# A minibinder against a bacterial putative ferredoxin-dependent glutamate synthase

Target sequence, possibly a single domain of the protein: MVGERFAVRNSGAHAVVEGVGDHGCEYMTGGRVVILGRTGRNFAAGMSGGVAYVYDPDGELPANLNSEMVELETLDEDDADWLHGTIQVHVDATDSAVGQRILSDWSGQQRHFVKVMPRDYKRVLQAIALAERDGVDVDKAIMAAAHG

Starting binder, 65 residues: SPRNRLLPEADVEIFDEDGRVVARARVWVVLLPNGEPIISIIFEEEEEGFIFGNPDYRYRFRFRQ

This is the structural model for those sequences.
């Protein structure tokens, strides 16, 4: 079995890592990635889709970020809930020390996560939300936003 | 009570487009009740130039039994 199960641009896959080197998430197009540690330089270069969540208690991510295609956001309640559950799965599987520490004080630790959101992806998500609100064809809205 | 399903732990080799190994990792895959996988990755070796998230990489799994 090879390859495509870990391509970050496939739909439905979510990954948890405890740190990455230089050029992390470069050219990422889909999926969700949780990084429970440091990044290297030029993070998220060319990232057009997907979302990354970075544990950044020391505030180092902005200096490492390639901000040409992405913006940094704080977590909303849905982000925090998803992230809490995802880190719990990681801890249950791996006995992660950093994961356990984060979850032991989740209310205090969640503020240290930064969401890395591609501008193109956000535009598509906003188009989906409007289409669902207005009862119009979601697939057409996605195609229009992707070309825009 | 949702039931997560933990697949056997795997060793993974990650290959670039030229077929060269660029990283080695231990991997856990948990299937959520809705069928979505959560993949935990702990890198054991990374070659210079390894780029996490590169969509052109290929993966070879060796599952532990």
């Amino acid at each position: 079995m090879v390859g495509e199960r870990f391509a970050v641009r496939n739909s439905g896959a979510h990954a948890v890592v405890e740190g990455v080197g230089d050029h992390g998430c470069e050219y990422m197009t889909g999926g969700r990635v949780v990084i429970l540690g440091r990044t290297g330089r030029n993070f998220a270069a060319g990232m057009s889709g997907g979302v990354a969540y970075v544990y950044d208690p020391d505030g180092e991510l902005p200096a490492n970020l390639n901000s040409e295609m992405v913006e940094l956001e704080t977590l909303d309640e849905d982000d925090a809930d998803w992230l809490h559950g995802t880190i719990q799965v990681h801890v249950d599987a791996t006995d992660s020390a950093v994961g356990q520490r984060i979850l032991s004080d989740w209310s205090g630790q969640q503020r240290h996560f930064v969401k890395v959101m591609p501008r193109d992806y956000k535009r598509v998500l906003q188009a989906i939300a409007l289409a669902e609100r207005d009862g119009v064809d979601v697939d057409k809205a996605i195609m229009a936003a992707a070309h825009g | 009570s949702p039931r997560n399903r933990l697949l056997p732990e795997a060793d993974v080799e990650i290959f670039d487009e030229d077929g060269r190994v660029v990283a080695r990792a231990r991997v856990w895959v948990v299937l959520l009740p809705n069928g979505e996988p959560i993949i935990s990755i702990i890198f054991e070796e990374e070659e210079e130039g390894f780029i996490f998230g590169n969509p052109d990489y290929r993966y070879r799994f060796r599952f532990r039994q």

The site centred on a target strand, H14 to V17, to which binder strand 3 was hydrogen-bonded through the backbones of P37, I39 and I41. A helical stretch of the target, T86 to T94, met binder W28, V30, I38, S40 and I42. A binder loop placed F52 against target V17, V20, C25 and V33, while binder V27, I41, Y59 and F61 gathered around target F6.

All structures, and all verdicts on whether a swap helped, hurt or preserved binding, were computed rather than measured. Each variant was built on the incumbent, the best design up to that point, and ranked against it. Residues belong to the binder unless marked as the target's.

## W28I+S40L

W28I+S40L ranked far lower than the starting design. On strand 2, W28 had donated a hydrogen bond to the backbone of target A93 and covered target A93 and T94; isoleucine only grazed them. On strand 3, L40 lay against target V16 and H90 but lacked serine's hydrogen bond to that histidine. Both swaps removed polar links to the helix, and either could have caused the drop.

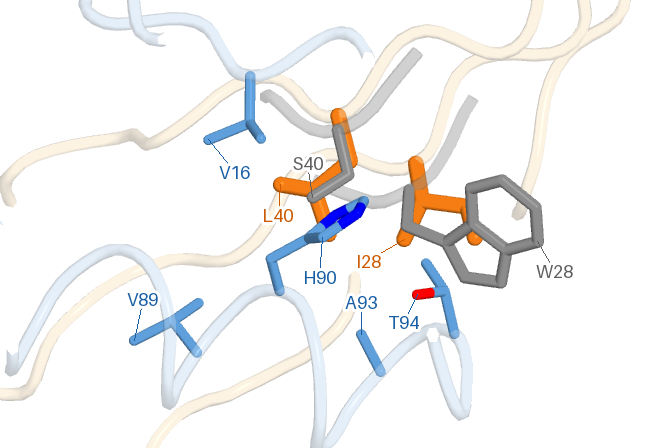
S40L and W28I near target V16, H90, A93 and T94, with old side chains gray, new ones orange and target residues blue. Throughout, dashed lines are the polar contacts of just the one model drawn; the text counts only contacts that most of the models share.

## L6F+F50I+F52A

L6F+F50I+F52A ranked worse. Alanine at loop position 52 gave up the hydrophobic patch around target V17, V20 and V33, along with the backbone hydrogen bond to target C25. The pose shifted, taking I51 off target H23 and bringing E48 close to the like charge of target D22. The new phenylalanine on strand 1 reached target D92 and A93, while position 50 lost a marginal contact. Vacating the patch seemed the likeliest cost.

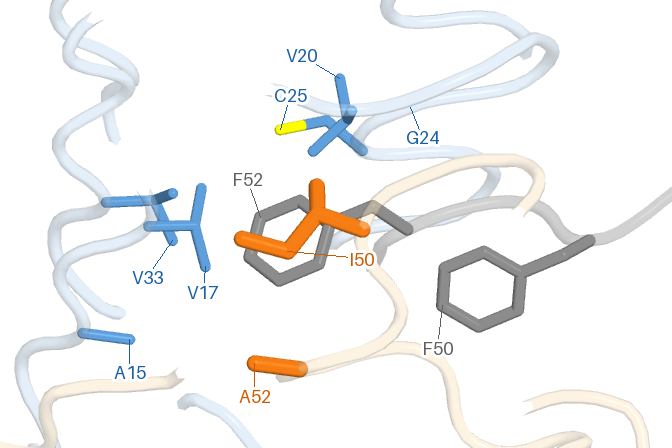
F52A and F50I near target V17, V20, C25 and V33, with the old binder laid onto the new pose.

## S40N+I51Q

With S40N+I51Q the rank was essentially unchanged, and the starting design stayed the incumbent. N40 hydrogen-bonded to target H90 as serine had, and Q51 took over isoleucine's contact with target H23. Both positions apparently tolerated a polar replacement that preserved the existing interaction.

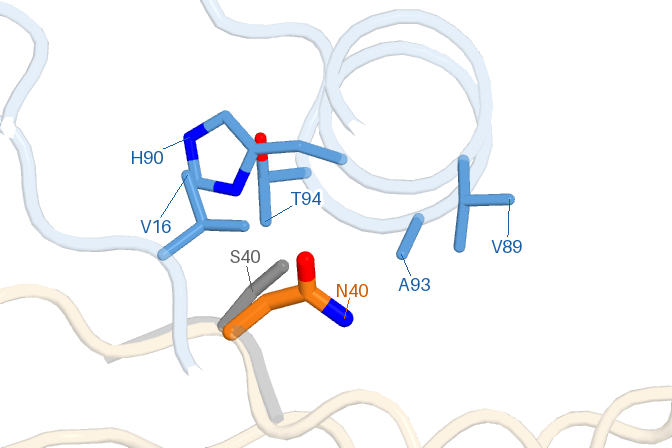
S40N beside target V16, V89 and H90.

## W28Q+I51H

W28Q+I51H ranked far worse. Q28 still touched target A93 but lost the hydrogen bond to its backbone and the contact with target T94. The loop gained interactions: H51 stayed on target H23 and bonded to target E26, and P55 met target Y27. That pointed to the missing tryptophan, whose rigid ring offers a broad surface and a hydrogen-bond donor together.

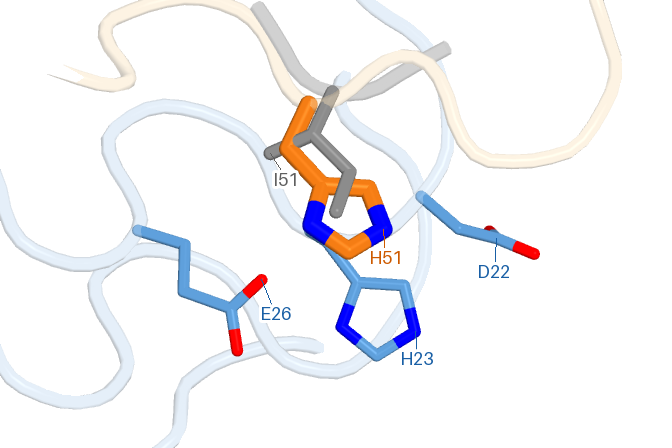
I51H with target D22, H23 and E26.

## I41M+F43Q

The strand 3 pair I41M+F43Q ranked far below the incumbent. M41 retained the backbone bond to target V16 and the contact with target V17, but left target F6. Q43 abandoned target V17 for target V2 and the backbone of target G3. In the altered pose, F52 lost target V17 and V20, and I51 lost target H23. I41 and F43 may have supported a hydrophobic cluster that held the loop in place.

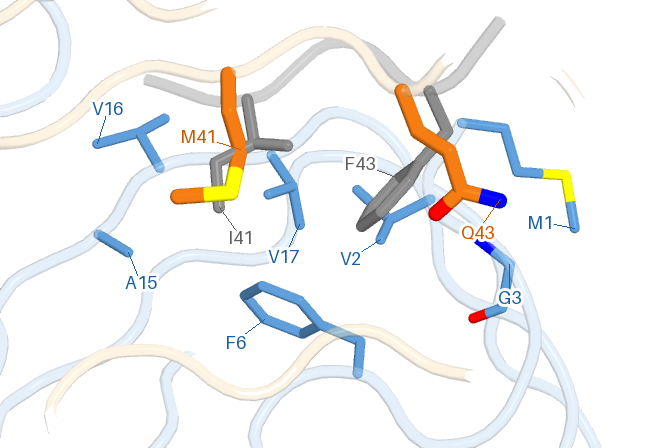
I41M and F43Q among target V2, G3, F6, V16 and V17.

## V27T+I39S

V27T+I39S ranked lower. Threonine, although similar to valine in shape, did not maintain the strand 2 contact with target F6. S39 preserved the backbone pairing with target H14 and V16 and added a contact with target A15. Placing hydroxyls in largely nonpolar surroundings may have carried a desolvation cost.

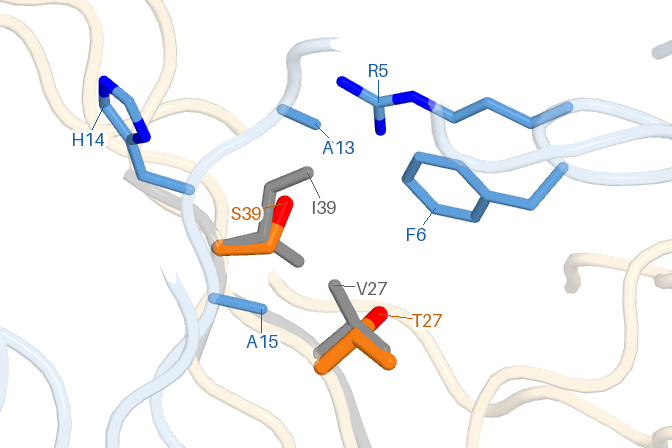
I39S and V27T near target F6, A13, H14 and A15.

## I42E+F52W

I42E+F52W ranked much worse. W52 spread further over the hydrophobic patch, adding target A15 and G24, and made backbone bonds with target H23, C25 and E26. However, the binder moved, Y59 came off target F6, and E42 lost isoleucine's hold on target T94. The larger ring may have fitted at the expense of the wider interface, or the new charge may have been unwelcome.

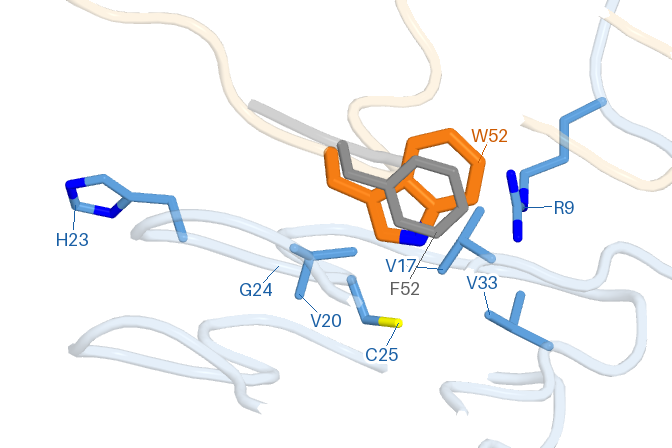
F52W with target V17, V20, H23, C25 and V33.

## E36D+S40I

E36D+S40I ranked far lower and yielded no reliable binding geometry. In the incumbent, E36 had hydrogen-bonded to target H14, and S40 to target H90. Aspartate has a shorter reach, and isoleucine replaces a hydroxyl with branched bulk, so either interaction could have suffered.

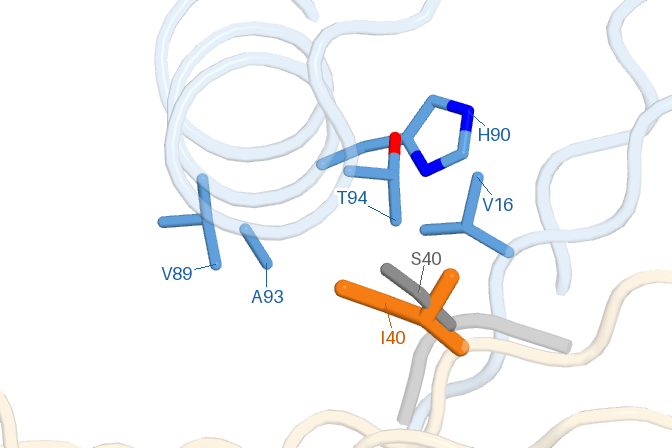
S40I near target V16, H90 and T94.

## L6G+F43L

A steep fall in rank followed L6G+F43L, and the complex could not be modelled with confidence. L6 had only brushed target A93, whereas F43 had rested on target V17. Glycine might have destabilised strand 1, or leucine might have filled the aromatic ring's space poorly.

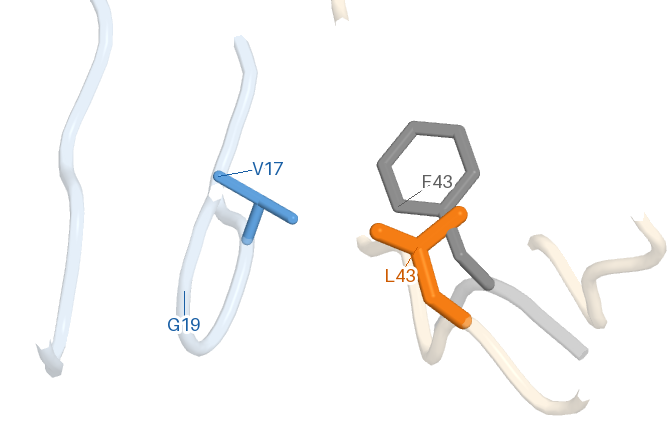
F43L beside target V17 and G19.

## P37R+F61Y

P37R+F61Y ranked higher and became the incumbent. R37 gave up proline's contact with target A13, but kept the backbone bond with target H14 and added one with target G12. Neighbouring E36 also settled against target H14. Unlike proline, arginine has a backbone NH, which plausibly helped extend the strand pairing. On strand 4, Y61 left target F6 and only skimmed target M1 and V2. Neither swap was tested alone.

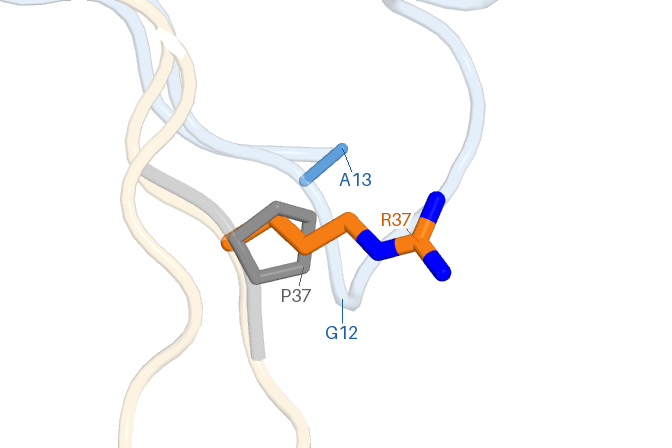
P37R next to target G12 and A13.

## L6T+V30A+F52L

Against the new incumbent, L6T+V30A+F52L ranked far worse. L52 retained target V20 and the backbone bond to target C25, but exchanged target V17 and V33 for target F6. A30 hardly reached target V89, T6 had no lasting contact, and E36 lost its bond to target H14. Gains elsewhere, including I42 on target T94 and I51 on target E26, did not compensate. Reduced hydrophobic coverage at positions 30 and 52 was a plausible cause.

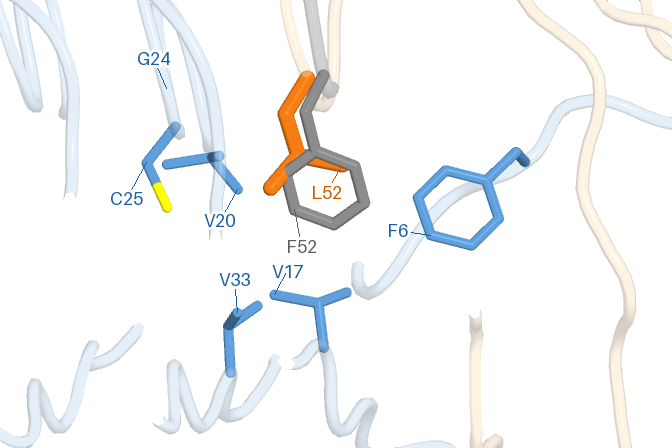
F52L among target F6, V17, V20, C25 and V33.

## L32D+I42P+P55R

L32D+I42P+P55R ranked much lower, with no trustworthy placement on the target. Previously L32 had grazed target V89, I42 had lain against target E18, and P55 against target Y27. Proline within strand 3 could have distorted the pairing, although the new charges on strand 2 and the loop were also suspects.

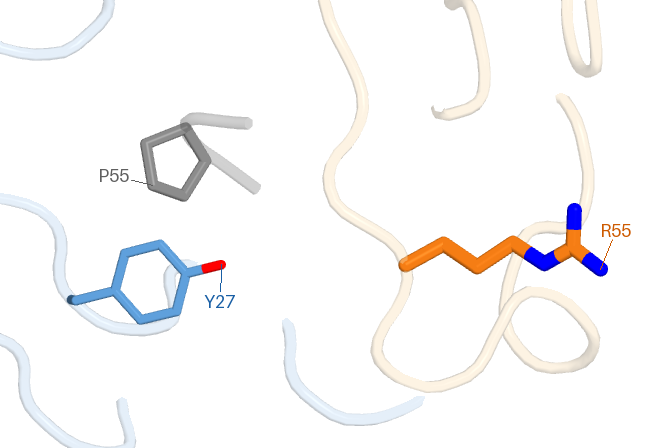
P55R beside target Y27, with the variant laid onto the earlier design's pose.

## P55F+R58P

P55F+R58P ranked below the incumbent. Position 55 moved from target Y27 to target V8, and P58 on strand 4 lost arginine's faint contact with target G3 and E4. As the pose changed, I51 left target H23 for target V17 and V20, F52 lost target V17, and I41 lost target F6. Removing one proline and adding another probably reshaped the loop's approach.

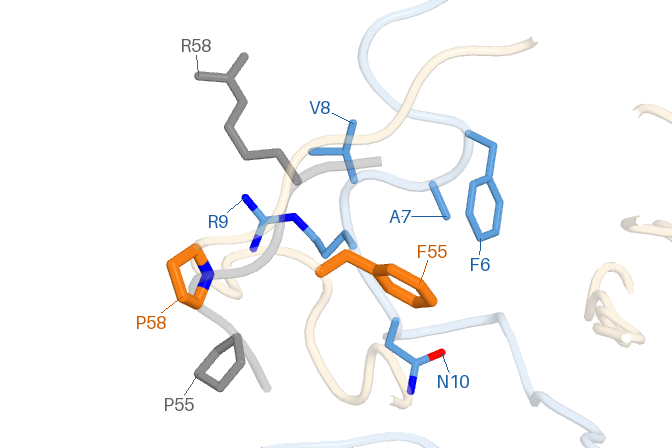
P55F and R58P near target F6 through N10, with the old binder laid onto the new pose.

## L32A+I51V+R62T

L32A+I51V+R62T ranked worse. A32 lost a light touch on target V89, V51 still met target H23, and position 62 had no steady partner on the target before or after. These small differences did not clearly explain the result.

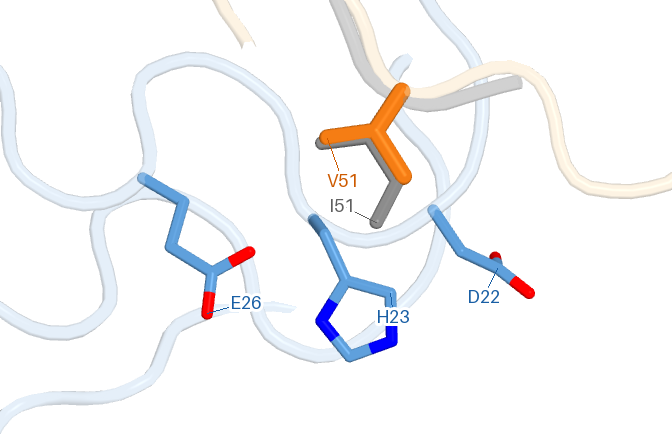
I51V with target D22, H23 and E26.

## R37P+S40F

R37P+S40F ranked far lower, and its pose was too uncertain to interpret. R37 had paired with the backbone of target G12 and H14, and S40 had bonded to target H90. Since the starting design had accommodated P37, suspicion fell mainly on F40, a large nonpolar ring in place of a small polar group.

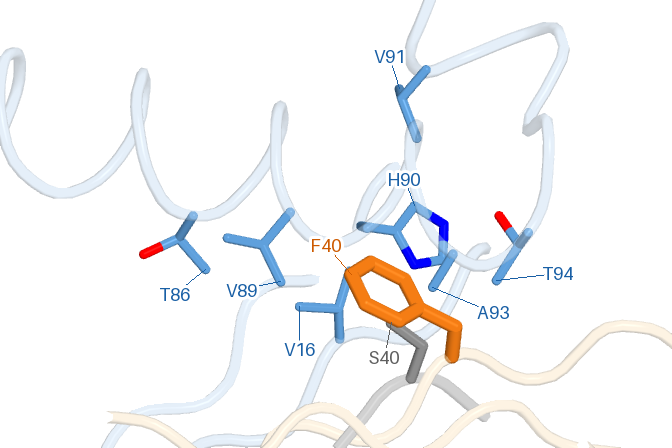
S40F near target V16, V89 and H90, with the variant laid onto the earlier design's pose.

## P8A+V29E+F63Y

P8A+V29E+F63Y ranked better, and all three swaps were carried forward. None of these positions, on strands 1, 2 and 4, steadily touched the target before or after. Elsewhere, E36 switched its hydrogen bond from target H14 to target W82, R37 traded its backbone bond with target G12 for bonding to target S11, and I39 met target A13. The benefit was presumably indirect, perhaps through the shape of the binder's sheet, and could not be assigned to one swap.

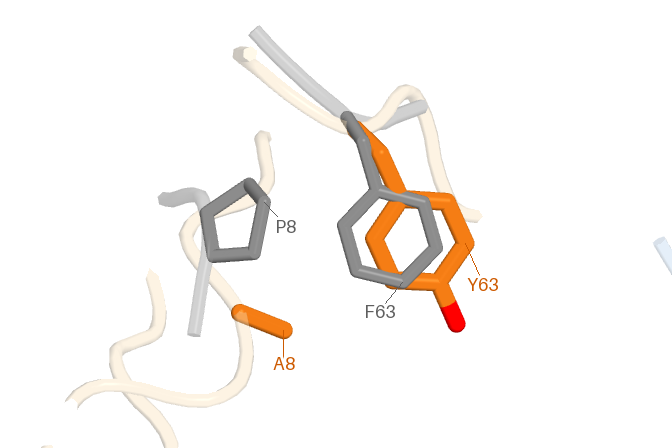
F63Y and P8A, with no target residue close enough to be drawn.

## R37G+Y61F

R37G+Y61F ranked lower than the updated incumbent. G37 kept the backbone bond with target H14 but lost arginine's bonds to target S11 and its contact with target A13. E36 also let go of target W82, and I38 of target H14. F61 rested on target V2, where tyrosine had only brushed target M1 and E4. Glycine's flexibility and missing side chain may have loosened this end of strand 3.

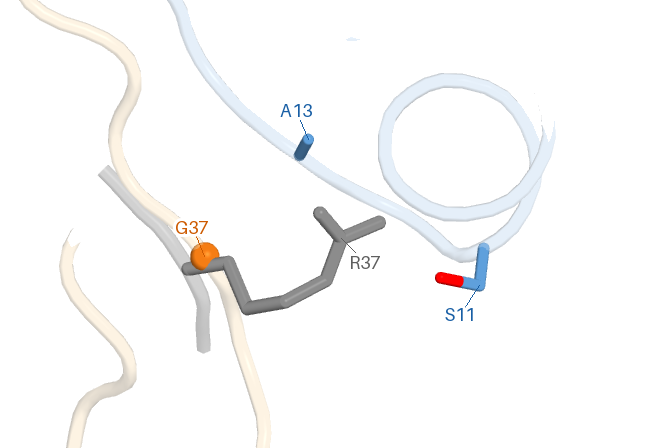
R37G beside target S11 and A13.

## The final design

The best design carried P8A+V29E+P37R+F61Y+F63Y. It ranked far higher than the start, and its interface was predicted with confidence.

Final sequence: SPRNRLLAEADVEIFDEDGRVVARARVWEVLLPNGERIISIIFEEEEEGFIFGNPDYRYRYRYRQ

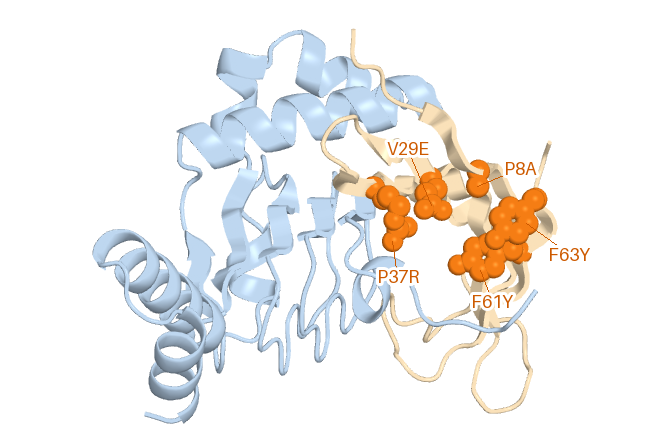
The final complex, with the target pale blue, the binder pale orange and side chains that differ from the start as orange spheres.

## What this target wants from a binder

The predictions favored a binder strand paired with target H14 and V16 through positions 37, 39 and 41, with hydrophobic side chains at 38, 39 and 41 to 43. At 37 the best designs had arginine, which offers a backbone NH and finally bonded to target S11, while adjacent E36 reached target W82.

Against the target helix, they favored tryptophan at 28 for target A93 and T94, aliphatic residues at 30 and 32 for target V89, and a small hydrogen-bonding residue at 40, serine or asparagine, for target H90. In the loop, phenylalanine at 52 fared best on target V17, V20 and V33, whereas position 51 accepted glutamine.

The lower-ranked variants argued against nonpolar bulk at 40, replacing W28, making F52 smaller or larger, and putting glycine or proline into strand 3 or polar groups at its hydrophobic positions. Because swaps always came in combination, each of these preferences remained an inference about predicted binding.